# Designing a nanobody against a Sphingobacterium phosphopantetheine-binding protein

The surface our binder covers is a mostly helical patch with a loop at its edge, where small and aliphatic side chains lie beside glutamates and lysines. It belongs to a phosphopantetheine-binding protein from Sphingobacterium sp. ML3W, and the binder is a nanobody of 112 residues.

Target sequence: MPDPDEGLLGTGTEYVGARNAVESLLVLIWEEVLGRSGIGIHDNFFDLGGNSLKAMELSLLVRKKIDAKIDLRKLFLHADIESLAAEIDHALWFGKADNVKTDDENKTYISV

Starting nanobody: EVQLVESGGGLVQAGGSLRLSCVASGITSEDSVLAWYRQPPGNERDWVATIEKRRGNMADSVKGRFTVSRDNAKNTLYLQMNSLEPEDTATYYCWDFKHKIWGQGTLVTVSS

Folding the sequences together gives this model.
Amino acid sequence: MPDPDEGLLGTGTEYVGARNAVESLLVLIWEEVLGRSGIGIHDNFFDLGGNSLKAMELSLLVRKKIDAKIDLRKLFLHADIESLAAEIDHALWFGKADNVKTDDENKTYISV
Amino acid sequence: EVQLVESGGGLVQAGGSLRLSCVASGITSEDSVLAWYRQPPGNERDWVATIEKRRGNMADSVKGRFTVSRDNAKNTLYLQMNSLEPEDTATYYCWDFKHKIWGQGTLVTVSS
Repeated sequence: MPDPDEGLLGTGTEYVGARNAVESLLVLIWEEVLGRSGIGIHDNFFDLGGNSLKAMELSLLVRKKIDAKIDLRKLFLHADIESLAAEIDHALWFGKADNVKTDDENKTYISV
Repeated sequence: EVQLVESGGGLVQAGGSLRLSCVASGITSEDSVLAWYRQPPGNERDWVATIEKRRGNMADSVKGRFTVSRDNAKNTLYLQMNSLEPEDTATYYCWDFKHKIWGQGTLVTVSS
């Protein structure tokens, strides 16, 4: 049985659950790094017990699990999952766009 | 080579249940993060559930009705769908975060 003290009671912020796959993954990674459950996308990493060492661990797990790099400076400025997920989506999309920039200019876009 | 194959879809009456399977090959269970998405007719793919090796989470719209689980020995991700509603009608897809691949999808039709 999970300890109810691990979750929602660690902040004053209203709980909002993950709304997409990147946010969902980040919730799971943060729960692993912070040893907590019930993490919402508006919760602050450092309010939940995060620190620079755990931020480095978070960065390494994101790189390992989805091959995405995060900017730790931005994590310290905007320390919530919603902001980090937006950065990861941006890096994944524009990283691939940079990597295939000529293809992007030649593409007729077909949505998946 | 990494492949995902979904199965278990079909026609079911409202209030019924289905269990979907996603068999992954070429992916080690230790490092895999997998997700379920669904694409209702004429709409975009929506995130449903994510599982990382120790924990999973669900979209709010299906929480309490759907559960996600994994059998690491079989490299298989499951989606147990209970209390199905017509709004759950969609093609359900499995997604691998690291390799950025989709399965072929399995159609679920919920009739009233």

All structures and outcomes here are computed predictions about the interface, not measurements. Residues are numbered sequentially along each chain, without an antibody numbering scheme. Replacements are always in the binder, and each design is compared with the parent sequence, meaning the best one so far.

At the outset, the binder's framework W47 lies across target A18, R19, N20, A21 and S24, and its framework Y37 touches target A21. The three binding loops, CDR1 to CDR3, make the remaining contacts.

1. We begin with N57→D/F97→W. In CDR2, N57 hydrogen-bonds to the side chain and backbone of target S24 and touches L28; in CDR3, F97 rests on target A21, L25 and I66. In the model, the pair renders the binder less sticky toward the target. D57 gives up the backbone bond and target L28, while W97 trades target L25 for V22. Either change could be responsible.

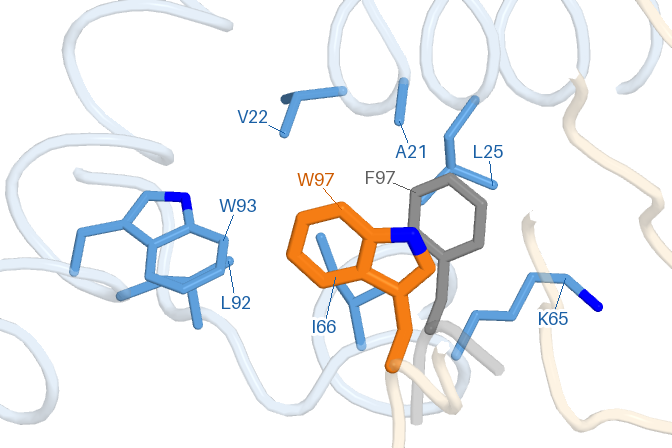
F97→W near target A21, V22, L25 and I66, with the old side chain gray, the new one orange and target residues blue. Only one of the repeated predictions is pictured each time, with dashes for its possible hydrogen bonds; the text counts only contacts that most of the models share.

2. D31→N/V33→K alters CDR1, where D31 forms a salt bridge with target K64 and V33 touches target L25 and K65. Once these replacements are made, the predicted interaction is severely undermined. No reliable pose emerges. Removing an acid and adding a base beside the target's lysines plausibly creates repulsion.

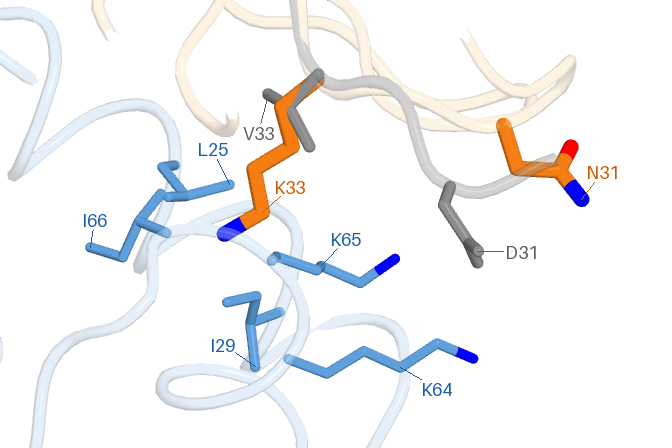
D31→N/V33→K laid onto the parent's pose, near target L25, K64 and K65.

3. T50→M/F97→D replaces the CDR2 threonine that hydrogen-bonds to target S24, along with the ring lying on target A21, L25 and I66. The pair is worth a look, because it greatly impairs predicted binding. The binder cannot be placed with confidence. Methionine may crowd the helix, or aspartate may be costly to bury against nonpolar residues.

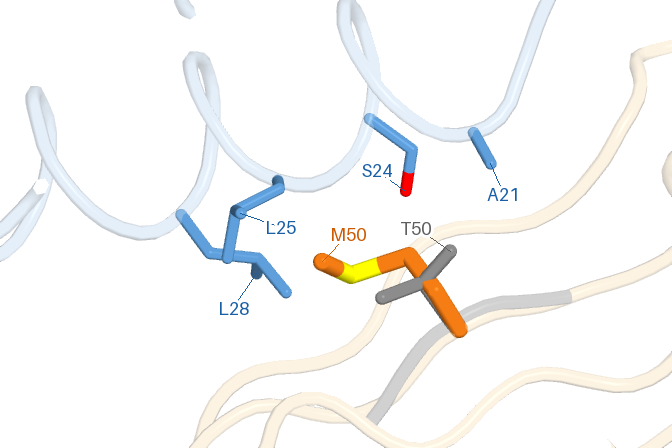
T50→M laid onto the parent's pose, near target A21, S24, L25 and L28.

4. R54→I/R55→K changes neighboring CDR2 arginines: R54 has no stable contact, and R55 forms a salt bridge with target E31. The variant is predicted to bind about as strongly as the parent sequence. K55 keeps the bridge and touches target L28, while binder F97 loses target L25. Lysine apparently supplies the same charge pairing, but a tie leaves the parent sequence in place.

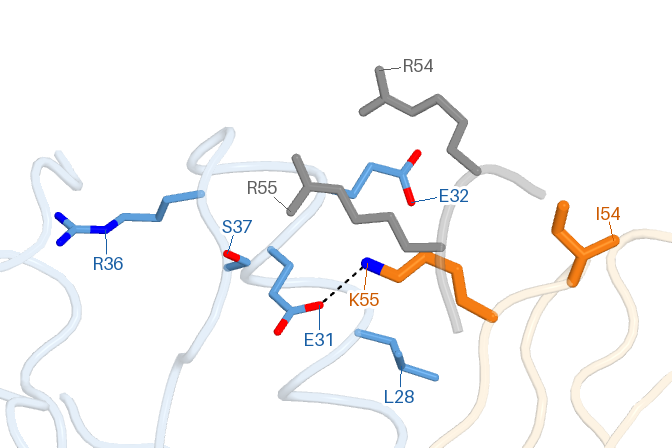
R54→I/R55→K near target L28, E31 and E32.

5. R54→T/R55→N puts uncharged polar residues in place of the free arginine and the one paired with target E31. The pair is computed to be neutral for binding. T54 makes no lasting contact and N55 only grazes target L28, which suggests that the lost salt bridge is worth little in this pose.

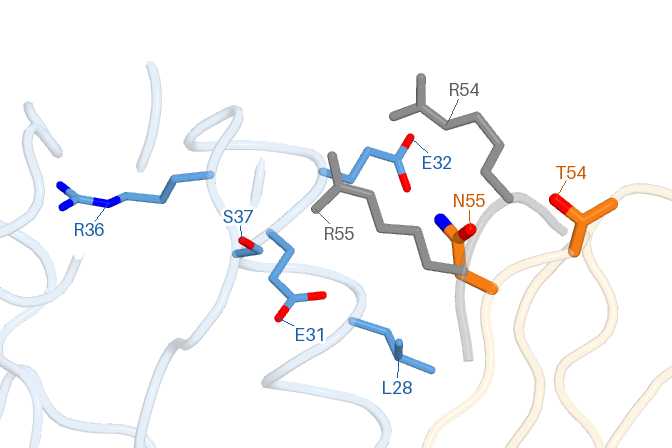
R54→T/R55→N near target L28, E31 and E32.

6. N57→A trims the side chain that hydrogen-bonds to target S24 and touches L28. In the model, it leaves the binder about as sticky as before. A57 merely brushes target S24, and the binder also loses D31's salt bridge and F97's contact with target L25. The asparagine seems dispensable, so its lost contacts alone are unlikely to explain design 1.

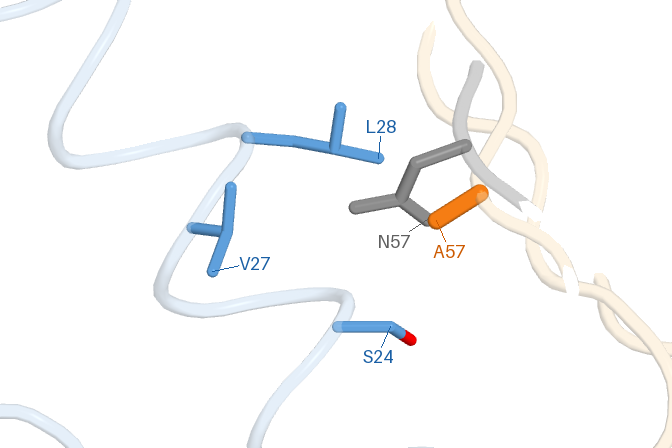
N57→A near target S24, V27 and L28.

7. T50→G/R54→Y removes the hydroxyl bonded to target S24 and puts a ring at a position without stable contacts. With both made, the predicted interaction is undermined, and the pose is uncertain. Because position 54 has tolerated other replacements, losing the threonine is the likelier cause, although this design does not isolate it.

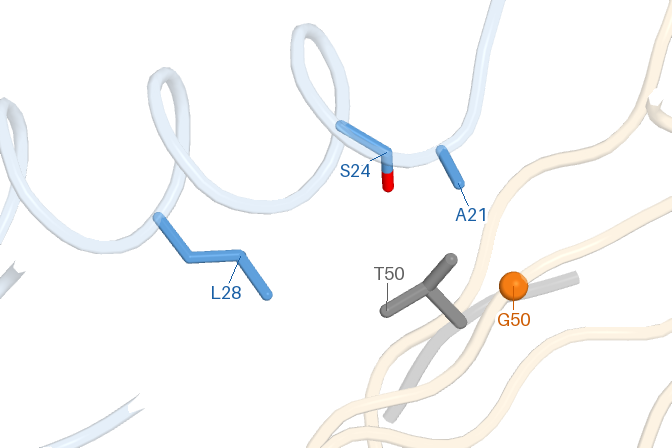
T50→G near target A21, S24 and L28.

8. K53→R exchanges a CDR2 lysine that sits near the like charge of target K65. It is worth a look, because it hardly moves predicted binding. R53 gains a salt bridge with target E32 but stays near K65. Meanwhile binder E52 loses target L28, and binder K100 loses its hydrogen bond to the backbone of target I66, so gains and losses may cancel.

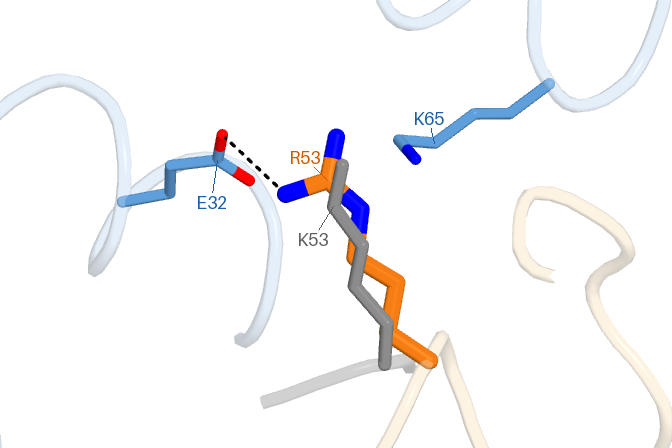
K53→R near target E32 and K65.

9. V33→P/F97→Q changes residues that share target L25; V33 also touches target K65, and F97 target A21 and I66. The variant is predicted to bind much more strongly and becomes the parent sequence. Both new residues lie against target L25, as binder T50 now does, and binder Y37 hydrogen-bonds to the backbone of target A21. Binder D31 loses its salt bridge, while binder E52 leaves target L28 and the like charge of E32. Proline may stiffen CDR1 and help the binder settle, but neither replacement can take sole credit.

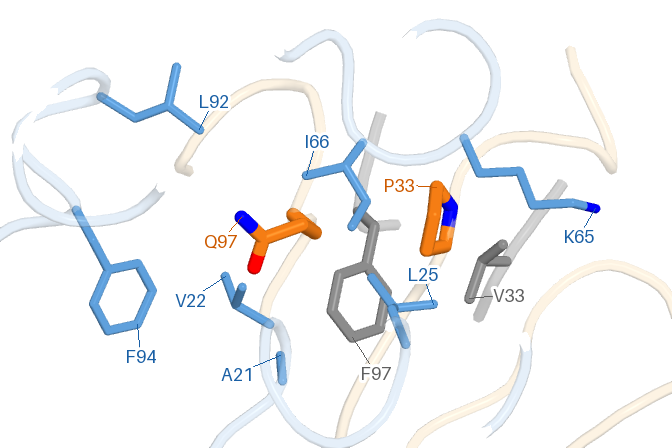
V33→P/F97→Q near target A21, L25, K65 and I66.

10. E30→D shortens an acidic CDR1 residue that has no persistent contact with the target. The replacement is computed to be favorable for binding and is carried forward. D30 has no persistent contact either, so the contacts do not explain the gain.

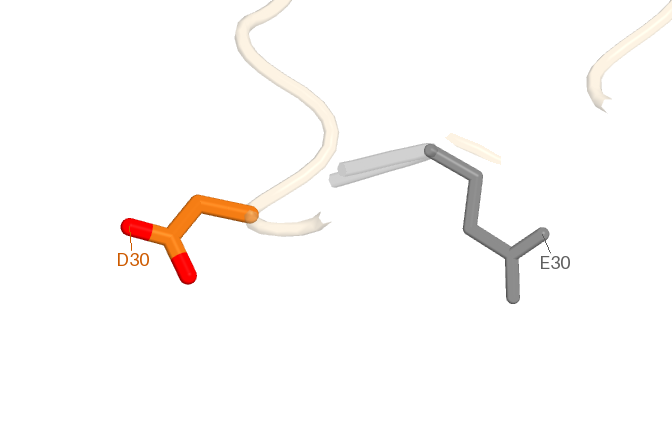
E30→D with the old binder laid onto the new pose and no target residue close enough to draw.

11. E52→W/N57→A returns to CDR2. E52 touches target L25 and forms a salt bridge with target K65; N57 bonds to the backbone of target S24 and touches L28. In the model, the pair makes the binder stickier, and both enter the parent sequence. The pose shifts, with W52 spreading over target L28, I29, E32, L61 and K65, and A57 resting on target S24. The backbone of binder D31 now bonds to target K65, and binder K53 meets target E32. The broad indole ring probably drives the gain, since N57→A alone is neutral in an earlier background.

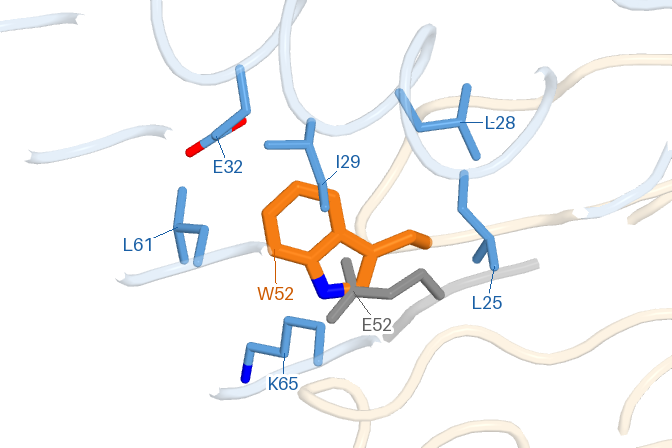
E52→W near target L28, I29, E32, L61 and K65.

12. P33→L/T50→Y enlarges the proline on target L25 and K65, and the threonine that bonds to target S24 and touches L28. Once this is done, the predicted interaction is sharply weakened, with no dependable pose. There may be too little room against the helix, and any stiffness from the proline is lost too.

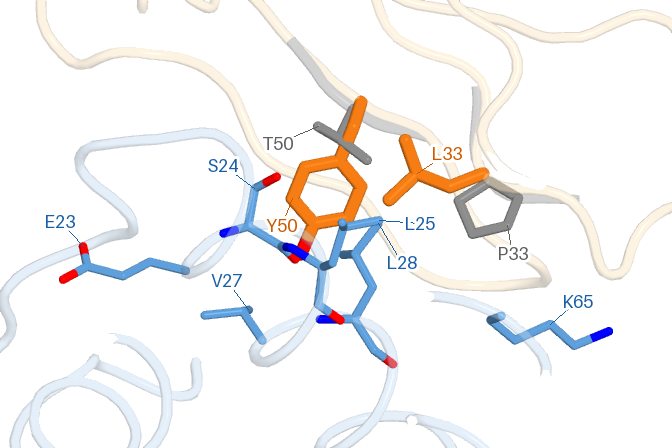
P33→L/T50→Y laid onto the parent's pose, near target S24, L25, L28 and K65.

13. R55→K replaces an arginine that now lies along target L28, E31 and E32, forms a salt bridge with E32 and hydrogen-bonds to the backbone of target R36. It deserves a look, because it impairs predicted binding. K55 keeps the packing and the bridge but lacks the backbone bond. In this pose, unlike that of design 4, arginine's branched guanidinium group seems to offer something beyond charge.

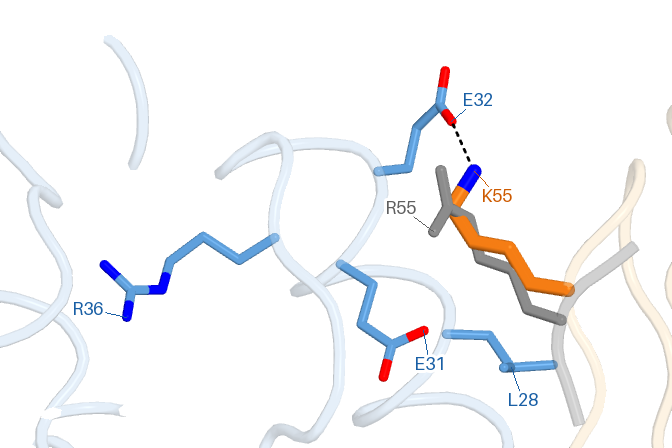
R55→K near target L28, E31, E32 and R36.

14. G56→F/Q97→Y introduces rings where G56 in CDR2 grazes target L28 and Q97 rests on target L25. The variant is expected to bind about as strongly, and is not kept. F56 still only skims target L28, while Y97 touches target A21 and L25 and hydrogen-bonds to S24 and the A21 backbone. The pose shifts and binder R55 loses its bond to target R36, perhaps offsetting those additions.

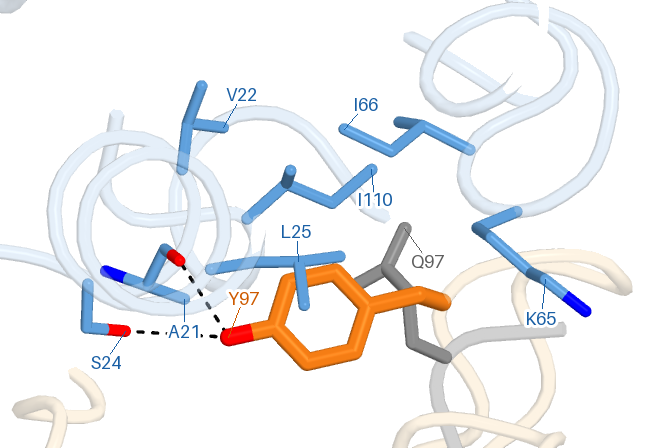
Q97→Y near target A21, S24 and L25.

15. W52→R/W95→V removes the ring covering target L28, I29, E32, L61 and K65, plus a CDR3 tryptophan with no stable target contact. The pair is computed to be highly unfavorable for binding, and no trustworthy pose results. Arginine probably suits the nonpolar patch poorly, though W95 may also support the binder's own structure.

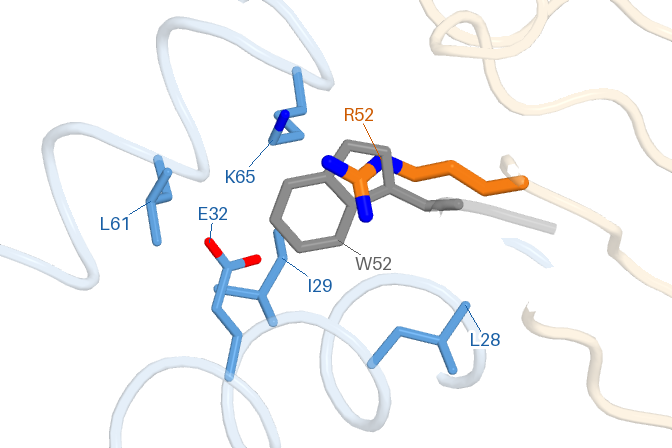
W52→R near target L28, I29, E32, L61 and K65.

16. W52→L changes only the ring on that same patch, keeping the position hydrophobic. In the model, it renders the binder less sticky. The pose shifts, and L52 touches target L25, L28 and K65 but not I29, E32 or L61. Hydrophobicity alone appears insufficient without tryptophan's reach and flat surface.

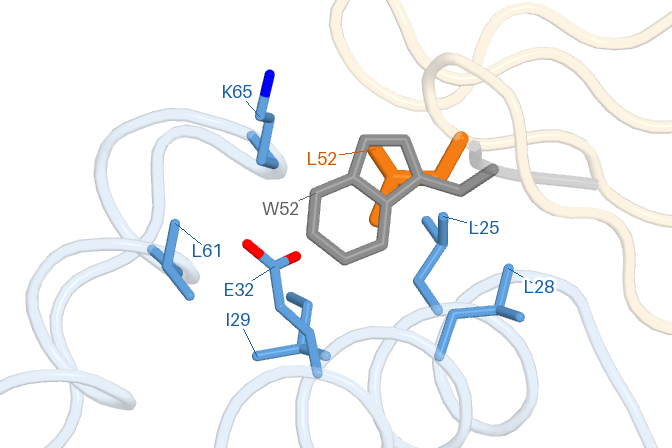
W52→L near target L25, L28, I29, L61 and K65.

17. R55→K/Q97→F replaces the arginine bonded to target E32 and R36, and the glutamine on target L25. With both made, the predicted interaction is roughly preserved, and the parent sequence stays. In a shifted pose, K55 keeps its packing without either bond, while F97 covers target A21 and L25. Since R55→K alone is unfavorable in this parent, the phenylalanine may compensate through nonpolar contact.

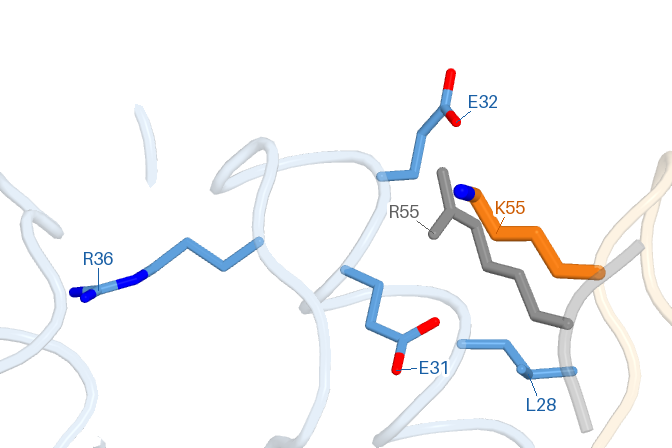
R55→K beside target L28, E31, E32 and R36.

18. K53→Y replaces the lysine resting against target E32. It merits a look, because it greatly impairs predicted binding. Y53 instead touches and hydrogen-bonds to target K65. The pose shifts, separating binder W52 from target E32 and breaking the bond from binder D31's backbone to target K65. The new bond seems a poor trade for that arrangement and for a positive charge near a glutamate.

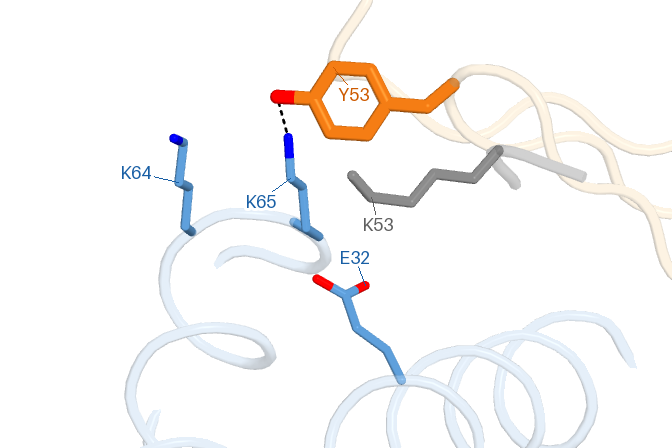
K53→Y near target E32, K64 and K65.

19. R55→I puts a branched hydrocarbon in place of the arginine spanning target L28, E31, E32 and R36. The variant is predicted to bind much less strongly. I55 ends up on target L25 and K65 in a shifted pose, and binder D31, P33 and T50 all lose contacts. Although dispensable in design 5, arginine seems to anchor the pose adopted in design 11.

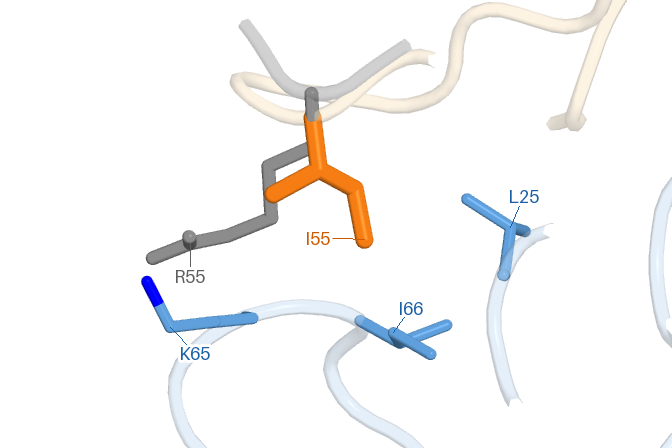
R55→I with the old binder laid onto the new pose, near target L25, K65 and I66.

The best overall is design 11, which carries E30→D/V33→P/E52→W/N57→A/F97→Q. It is predicted to bind far better than the starting nanobody, and its interface is modelled with confidence.

Final sequence: EVQLVESGGGLVQAGGSLRLSCVASGITSDDSPLAWYRQPPGNERDWVATIWKRRGAMADSVKGRFTVSRDNAKNTLYLQMNSLEPEDTATYYCWDQKHKIWGQGTLVTVSS

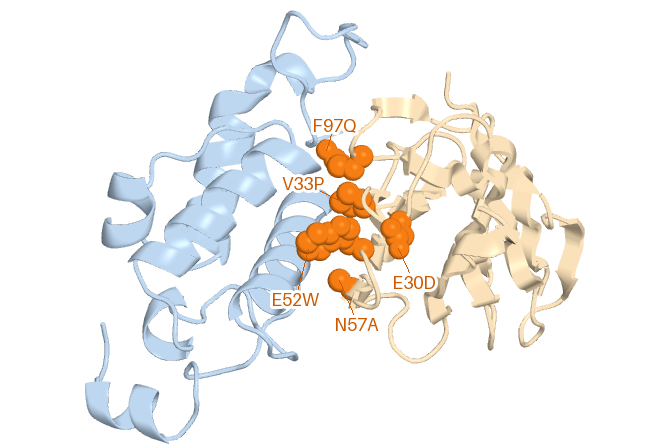
The whole final complex, with the target pale blue, the binder pale orange and side chains that differ from the start as orange spheres.

What does this target want from a binder? The predictions favor an interface centered on CDR2. Binder position 52 does best with a broad aromatic, tryptophan, over target L28, I29 and L61. Beside it, they favor lysine at 53 against target E32, and arginine at 55 to reach both that glutamate and the backbone of target R36. Position 50 appears to suit a small hydrogen-bonding threonine facing target S24, though it is never varied alone. Framework Y37 and W47 cover the region around target A21, and alternatives to them are untested.

The predictions also favor binder P33 and Q97, introduced together against target L25, and D30 for reasons the contacts leave open. Position 57 can be as small as alanine, and 97 accepts phenylalanine or tyrosine in the combinations tried. They argue against shrinking W52 and against uncharged replacements at 53 or 55 in the final pose. Less certainly, because the evidence comes from paired replacements, they discourage bulk at 50, an acid at 97 and extra positive charge in CDR1 beside target K64 and K65.